Side-chain edits in a minibinder against asparaginase

The target is asparaginase, with this sequence: MIQVFVTGGTFDKEYNYITGELYFKDTHLKEMFERGRSEVPIDVKTLMMIDSLEMGDDEHSIIVYNCRKAESNRILLTHGTDRMVDTARVLAEAGIAGKTIVLTGAMIPYAFGMSSDGFFNLGSALAFVQVLPPGIYIVMNGRYFEWNKVRKNRQTGTFEELEDK

The starting binder has this sequence: GEKDKREIRELAGELLRIIEMYQKGEGSPKEIKELLVKGLKKLEKLPLPKYLKSNIRYYMVIVEFPPDSALLKMVKYLDKFVRKVERAAR

Co-folded model of the target and the binder:
Amino acid sequence: MIQVFVTGGTFDKEYNYITGELYFKDTHLKEMFERGRSEVPIDVKTLMMIDSLEMGDDEHSIIVYNCRKAESNRILLTHGTDRMVDTARVLAEAGIAGKTIVLTGAMIPYAFGMSSDGFFNLGSALAFVQVLPPGIYIVMNGRYFEWNKVRKNRQTGTFEELEDK
Amino acid sequence: GEKDKREIRELAGELLRIIEMYQKGEGSPKEIKELLVKGLKKLEKLPLPKYLKSNIRYYMVIVEFPPDSALLKMVKYLDKFVRKVERAAR
Repeated sequence: MIQVFVTGGTFDKEYNYITGELYFKDTHLKEMFERGRSEVPIDVKTLMMIDSLEMGDDEHSIIVYNCRKAESNRILLTHGTDRMVDTARVLAEAGIAGKTIVLTGAMIPYAFGMSSDGFFNLGSALAFVQVLPPGIYIVMNGRYFEWNKVRKNRQTGTFEELEDK
Repeated sequence: GEKDKREIRELAGELLRIIEMYQKGEGSPKEIKELLVKGLKKLEKLPLPKYLKSNIRYYMVIVEFPPDSALLKMVKYLDKFVRKVERAAR
């Protein structure tokens, strides 16, 4: 059983075909797993539906609390990409023992269909959360990263390894 | 004010012209992406409601980062949004 927590982010932006507006309504994750024909047992719980740029301490506390209290030791968290590294750090520093927590997201809304990176990232994250040892990880762009060895490259819109010297 | 509304309408018109140019087969994907992102950055700085500014930020990403083959589809989504912004400034 994999616990899936939703925080909003680009995965769940809706598109109004009349006005062109992008907005939050409901998560697409259950539909995405069904369309991918996933047979992995999952539980999807929506914690919030906001842009990650709007996340503060209260939102981070909600995420930490739910990750700590989850019965599953394998947690997939969907999150906006802008603050994803910050949330990963908060989770790592919270001292949650024995759990594999994978954060993922999308640059392009799922509502835009095949042009979205959402399906690809979700499938990768689902695979990695099942096999990675306990720890906090970001899975984006077909790769996995430890929470403290990754940055978002804002020029390319991709995540890349951060090397210490 | 009325001066800001005129500037919003002018930028929206410029964006729509760039979209139309690309839909007619003019300009490379790279060139069109750069023009659209530049125009959207200018538009974001004008006095618009917060939710429209948030959408502008999303559209900058949606235009810039998908592969070039997706650009025709992305500008169709953007076209509807820019027309909404233009109408709001009338």

All structures and outcomes here are computed predictions rather than measurements, and real binding may differ.

1. Problem: Does the binder edit Tyr77→Val reduce the predicted hold on the target? Solution: Yes, the predicted hold is greatly reduced. Tyr77, in the binder's fourth helix, rests against target Tyr15 and Phe112, and its backbone hydrogen-bonds to Tyr15. The valine variant has no reliable modelled placement, so its contacts are unknown. A small, branched side chain probably cannot replace a ring against these aromatic partners. The starting design remains the baseline.

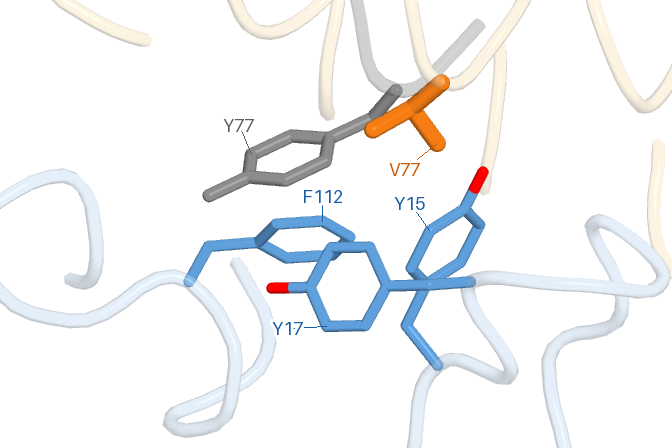
Tyr77→Val, with the old side chain in gray, the new one in orange, and target Tyr15, Tyr17 and Phe112 in blue. In every panel, a dashed line is a polar contact in that particular model; the discussion ignores those that don't recur across predictions.

2. Problem: In the computational model, does Lys80→Gly tighten or loosen the complex? Solution: It loosens the modelled complex severely. Lys80, also in the fourth helix, hydrogen-bonds to the backbone of target Tyr17. With glycine, the binder's position on the target becomes uncertain. Glycine has no side chain to reach that loop and tends to destabilize helices, and either effect could contribute. The baseline stands.

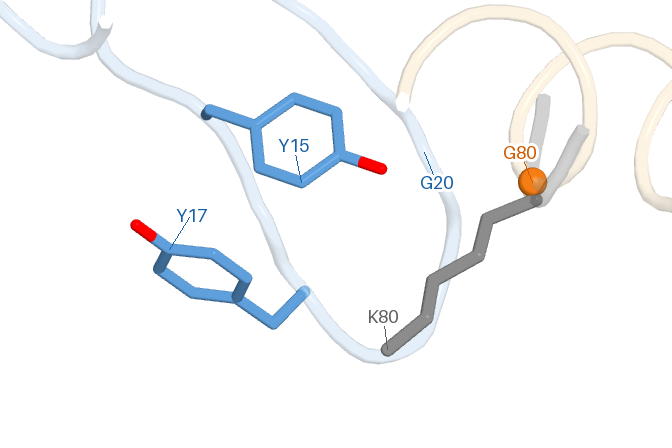
Lys80→Gly beside target Tyr15, Tyr17 and Gly20.

3. Problem: Would Tyr58→Asp be a gain or a loss for predicted binding? Solution: A large predicted gain. Tyr58, in the binder's third helix, contacts target Thr10, Lys13, Leu22 and Asp51, with a hydrogen bond to the last. Aspartate stays against Lys13 and Leu22 and forms a salt bridge with Lys13. That charge pairing appears to outweigh both the lost ring contacts and the nearby negative charge of target Asp51. Asp58 enters the baseline.

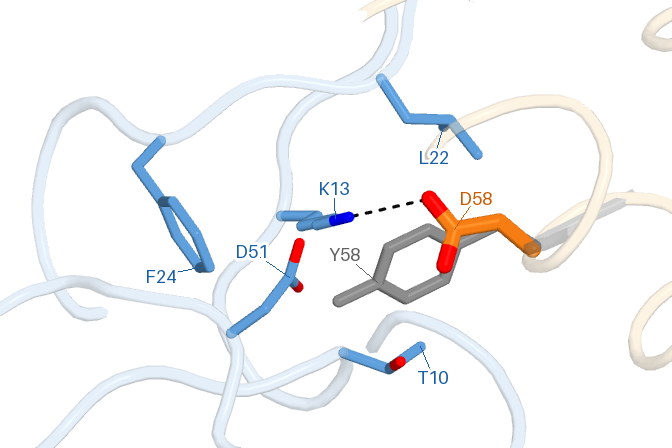
Tyr58→Asp among target Thr10, Lys13, Leu22, Phe24 and Asp51.

4. Problem: What does Ile62→Met/Pro66→Arg do to computed binding? Solution: It weakens computed binding sharply. In the third helix, Ile62 lies against target Pro109 and Phe112, and methionine keeps these while adding Ile108. In the following binder loop, Pro66 touches target Ile108, as does arginine, which also hydrogen-bonds to target Ser115. These added contacts do not explain the loss. Proline's rigidity or isoleucine's shape may matter, but this step cannot separate them. Neither edit is kept.

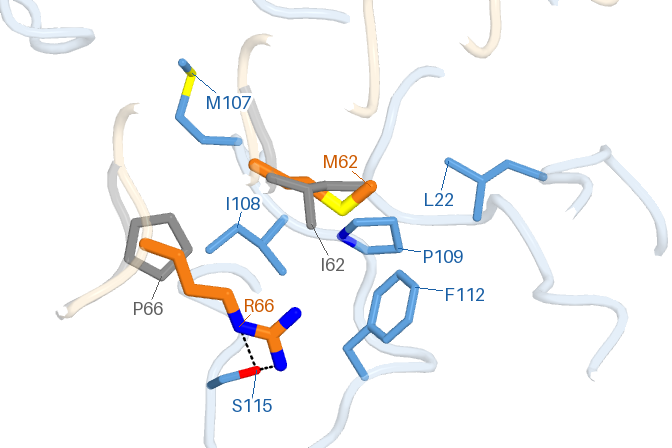
Ile62→Met/Pro66→Arg near target Ile108, Pro109, Phe112 and Ser115.

5. Problem: Would Phe65→Ser/Lys80→Leu be expected to mature affinity? Solution: No, it erodes predicted affinity. Phe65, at the end of the third helix, spreads across target Met107, Gln155, Thr156 and Gly157, whereas serine only grazes Ile108. In this baseline Lys80 merely skims the target around Tyr17, and leucine settles against that residue. Losing the phenyl ring is the likelier cause, although the edits are not tested apart. The baseline is unchanged.

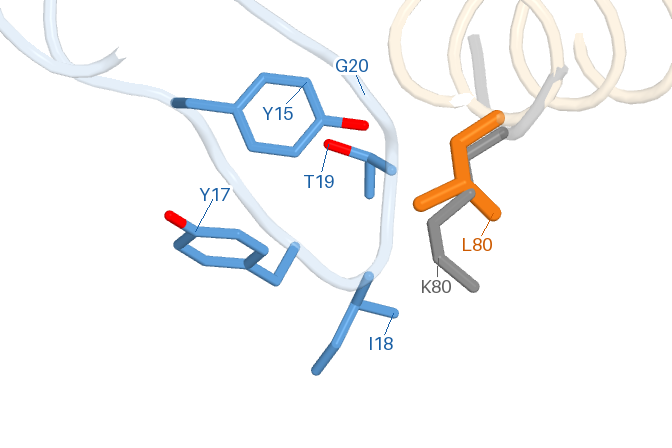
Lys80→Leu beside target Tyr15, Tyr17, Ile18, Thr19 and Gly20.

6. Problem: True or false: Tyr59→Trp would cost the binder some predicted binding. Solution: True, some predicted binding is lost. Tyr59, in the third helix, hydrogen-bonds to the backbone of target Gly20 and leans on Leu22. Tryptophan touches target Tyr15, Leu22 and Phe112 but lacks that bond, and binder Asp58 loses its packing against target Lys13. Extra bulk seems a poor trade for a well-placed hydroxyl. Tyr59 stays.

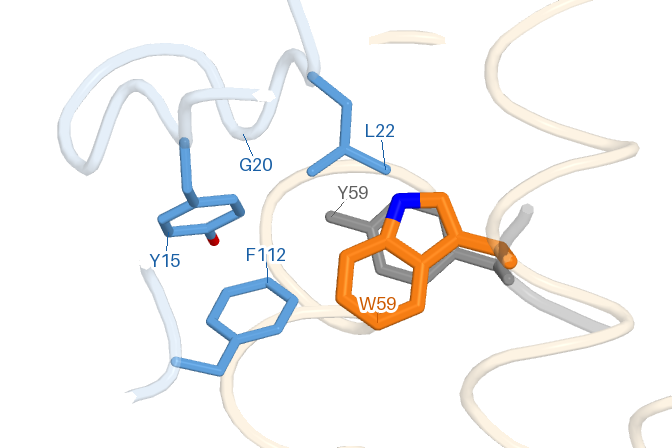
Tyr59→Trp with target Tyr15, Gly20, Leu22 and Phe112.

7. Problem: Does Asn55→Leu/Lys80→Met reduce how well the binder is predicted to hold the target? Solution: Yes, the predicted hold falls steeply. Asn55, in the third helix, sits against target Leu22 and hydrogen-bonds to its backbone, while Lys80 has only glancing contacts. The variant cannot be placed on the target with confidence. Leucine's side chain cannot hydrogen-bond to a strand's backbone, which may explain the result, though methionine could share the blame. Both edits are dropped.

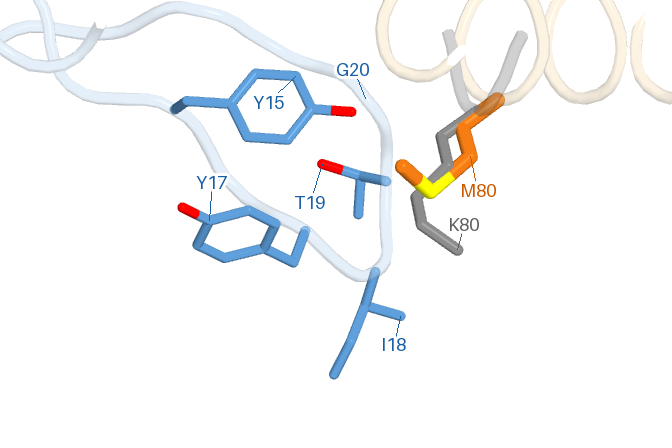
Lys80→Met near target Tyr15, Tyr17, Ile18, Thr19 and Gly20.

8. Problem: Does Tyr51→Arg/Ala70→Asp tighten or loosen the modelled complex? Solution: It tightens the modelled complex. Binder Tyr51, in the third helix, hardly reaches target Glu21, but arginine forms a salt bridge with it. Ala70, in the fourth helix, only brushes target Ser115, but aspartate hydrogen-bonds to it, as binder Lys73 now does too. Binder Phe81 gains contact with Glu21, while binder Lys84 gives up its salt bridge there. Both edits turn a marginal contact into a polar pairing, so either could be responsible. Both join the baseline.

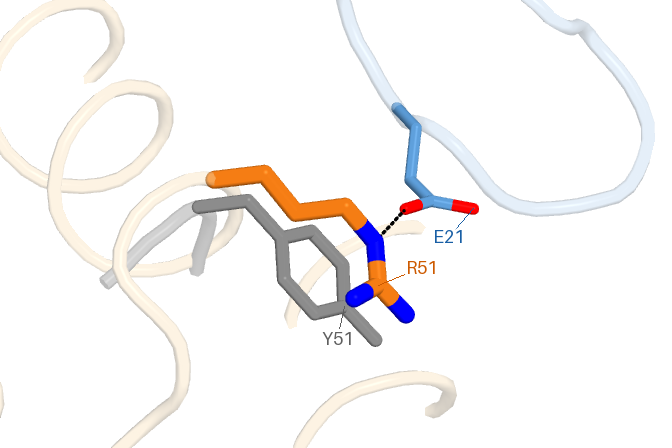
Tyr51→Arg beside target Glu21.

9. Problem: Would Ile62→Val/Met74→Leu be a gain or a loss for computed binding? Solution: Neither, as computed binding is about the same. Valine keeps Ile62's contact with target Phe112 and exchanges Pro109 for Ile108. In the fourth helix, leucine keeps Met74's contact with Phe112 and adds target Ser115. This largely nonpolar patch seems to tolerate the pair of conservative swaps. The baseline retains Ile62 and Met74.

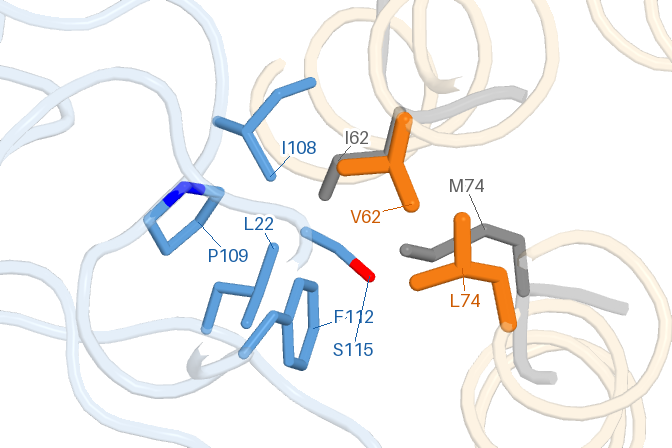
Ile62→Val/Met74→Leu with target Ile108, Pro109, Phe112 and Ser115.

10. Problem: What does Phe65→Ala/Tyr77→Glu do to predicted binding? Solution: It weakens predicted binding greatly. Alanine gives up Phe65's contacts with target Met107 and Gln155 through Gly157, and scarcely meets Ile108. Glutamate still lies against target Tyr15 and Phe112, but Tyr77's backbone hydrogen bond is gone. Uncovering one patch and placing a charge against aromatic rings could each be costly. Neither edit is carried forward.

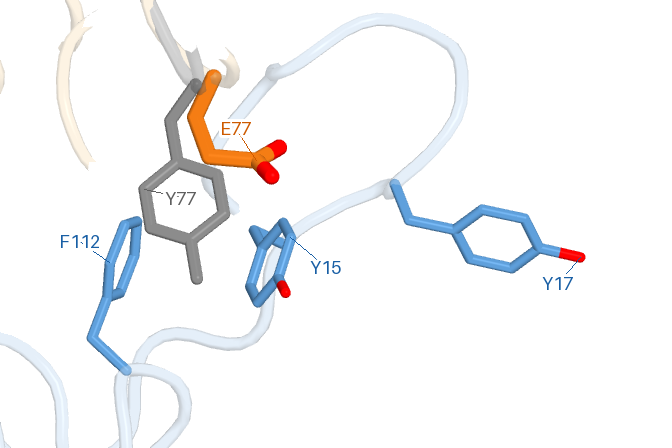
Tyr77→Glu beside target Tyr15, Tyr17 and Phe112.

11. Problem: Would Ile62→Val/Phe81→Ser count as affinity-maturing in the model? Solution: No, modelled affinity erodes severely. Valine keeps target Phe112 but loses Pro109. Phe81, in the fourth helix, covers target Gly20 and Glu21, whereas serine makes only faint contact with Thr19 and Gly20. Binder Lys84 also loses its packing on Thr19. Because Val62 is tolerated in step 9, suspicion falls on the missing ring, though valine has a different companion edit there. The baseline stands.

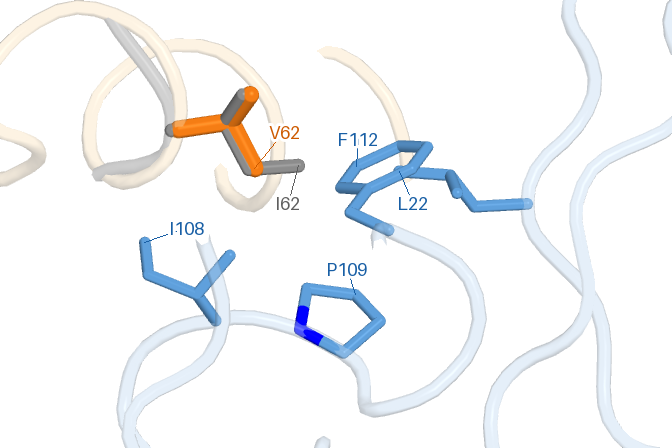
Ile62→Val among target Leu22, Ile108, Pro109 and Phe112.

12. Problem: True or false: Arg57→Ile would cost the binder some computed binding. Solution: False, computed binding is retained at about the same level. Arg57, in the third helix, touches target Leu53. Isoleucine finds no consistent partner, while binder Lys50 picks up target Glu54. The Leu53 contact may be dispensable, or the new one may compensate. Arg57 stays in the baseline.

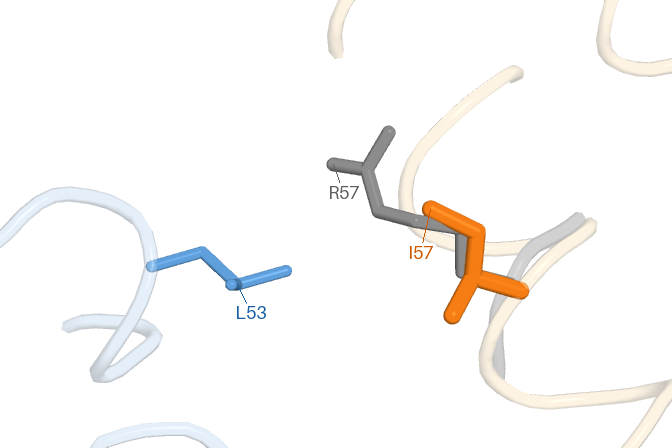
Arg57→Ile near target Leu53.

13. Problem: Does Asp70→Gly reduce the binder's predicted hold on the target? Solution: Yes, the predicted hold is reduced. Asp70's hydrogen bond to target Ser115 disappears, as does the one from binder Lys73. Glycine hardly touches the serine, although binder Met74 now rests against it. This suggests that the polar network around Ser115 is useful, but glycine may also weaken the helix. Asp70 is kept.

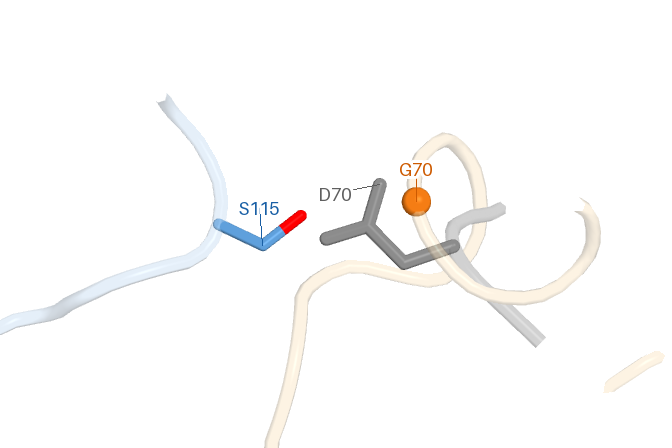
Asp70→Gly beside target Ser115.

14. Problem: In the model, does Tyr77→Gln tighten or loosen the complex? Solution: It loosens the modelled complex. Glutamine still meets target Tyr15 and Phe112, but the backbone hydrogen bond to Tyr15 is lost. At target Thr19, binder Phe81 gains a backbone-to-backbone hydrogen bond and binder Lys84 loses its packing. Even an uncharged replacement falls short, which suggests that tyrosine's ring helps seat this helix. The baseline keeps Tyr77.

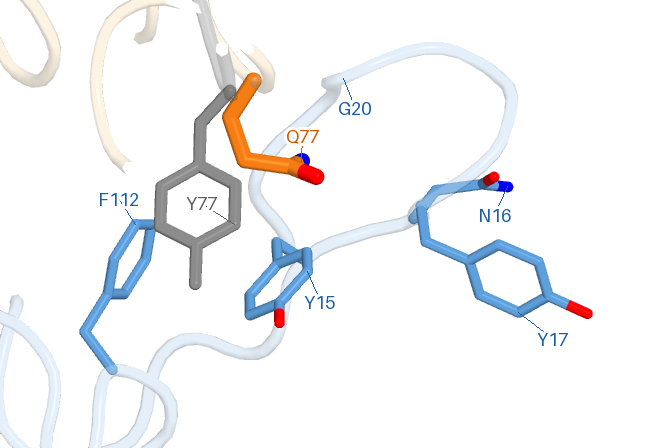
Tyr77→Gln with target Tyr15, Asn16, Tyr17, Gly20 and Phe112.

15. Problem: Would Lys84→His be a gain or a loss for predicted binding? Solution: A predicted gain. Lys84, in the fourth helix, lies against target Thr19 and Glu21, but has lacked its salt bridge since step 8. Histidine keeps the packing and adds a hydrogen bond to Glu21. With binder Arg51 already pairing with that charge, a compact hydrogen-bonding ring may suit the site better than a flexible lysine. His84 enters the baseline.

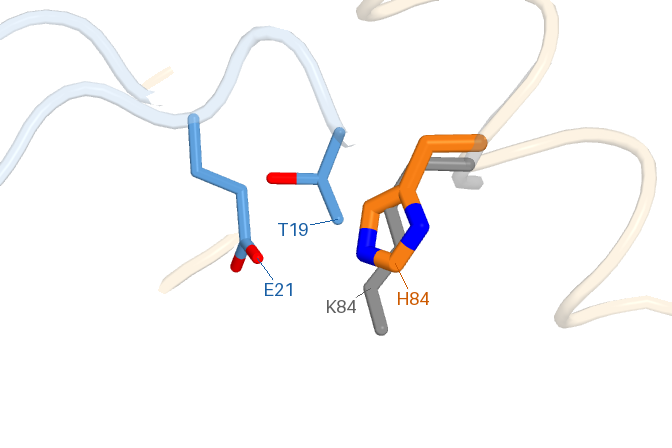
Lys84→His beside target Thr19 and Glu21.

16. Problem: What does Leu52→Ala do to computed binding? Solution: Nothing notable, as computed binding holds steady. Leu52, in the third helix, touches target Glu21, and alanine makes no lasting contact. A nonpolar side chain probably adds little against a glutamate already engaged by binder Arg51, Phe81 and His84. The baseline keeps Leu52.

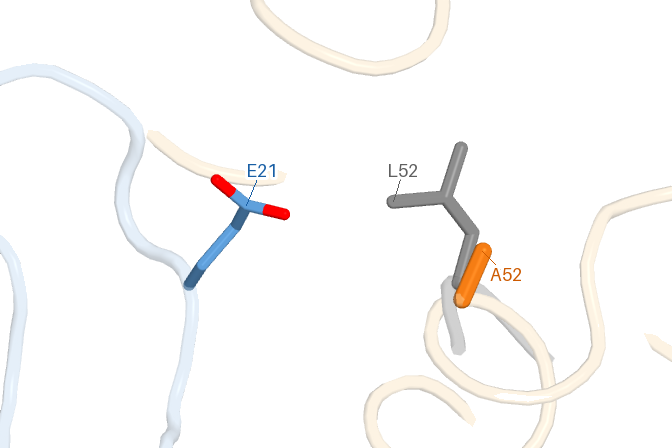
Leu52→Ala near target Glu21.

17. Problem: Would Phe65→Ser/Tyr77→Ile be expected to mature affinity? Solution: No, predicted affinity erodes sharply. Serine contacts target Ile108 but abandons Phe65's partners, Met107 and Gln155 through Gly157. Isoleucine stays against target Tyr15 and Phe112 without Tyr77's backbone hydrogen bond. Binder Lys80 regains its bond to the backbone of target Tyr17, while binder Lys73 loses its bond to target Ser115. As in step 10, removing both rings plausibly explains the loss, in unknown shares. Neither edit is kept.

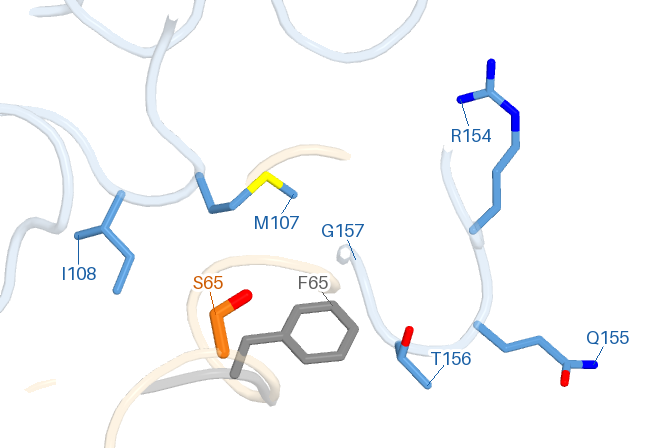
Phe65→Ser among target Met107, Ile108, Arg154, Gln155, Thr156 and Gly157.

The best design of the series carries Tyr51→Arg/Tyr58→Asp/Ala70→Asp/Lys84→His. It is predicted to bind far better than the start, and its interface is modelled with confidence.

Its sequence is: GEKDKREIRELAGELLRIIEMYQKGEGSPKEIKELLVKGLKKLEKLPLPKRLKSNIRDYMVIVEFPPDSDLLKMVKYLDKFVRHVERAAR

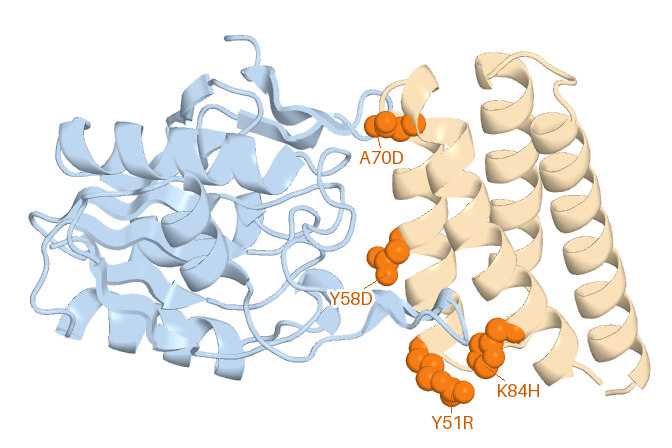
The final complex, with the target in pale blue, the binder in pale orange, and the side chains that differ from the start as orange spheres.

The predictions favor a binder whose third and fourth helices lay aromatic rings against the target. Tyr77 on target Tyr15 and Phe112 has the most direct support. Phe65 on target Met107 and Gln155 through Gly157, and Phe81 on target Gly20 and Glu21, also appear important, though that evidence comes from paired edits. Binder positions 62 and 74 seem to suit moderately sized nonpolar side chains against target Phe112.

Around these, the predictions favor matched polar partners: aspartate at 58 for target Lys13, aspartate at 70 for target Ser115, and histidine at 84 for target Glu21. Arginine at 51 also pairs with Glu21, although its benefit is never isolated. Binder Asn55 and Tyr59 appear worth keeping for their hydrogen bonds to the target backbone at Leu22 and Gly20, while positions 52 and 57 each tolerate the replacement tried.

The predictions disfavor removing the rings at 65, 77 and 81, enlarging Tyr59 to tryptophan, placing glycine at helical positions 70 or 80, and combining Met62 with Arg66. On this target, extra contact alone does not assure better predicted binding, and the fit of each side chain to its partner seems to matter more.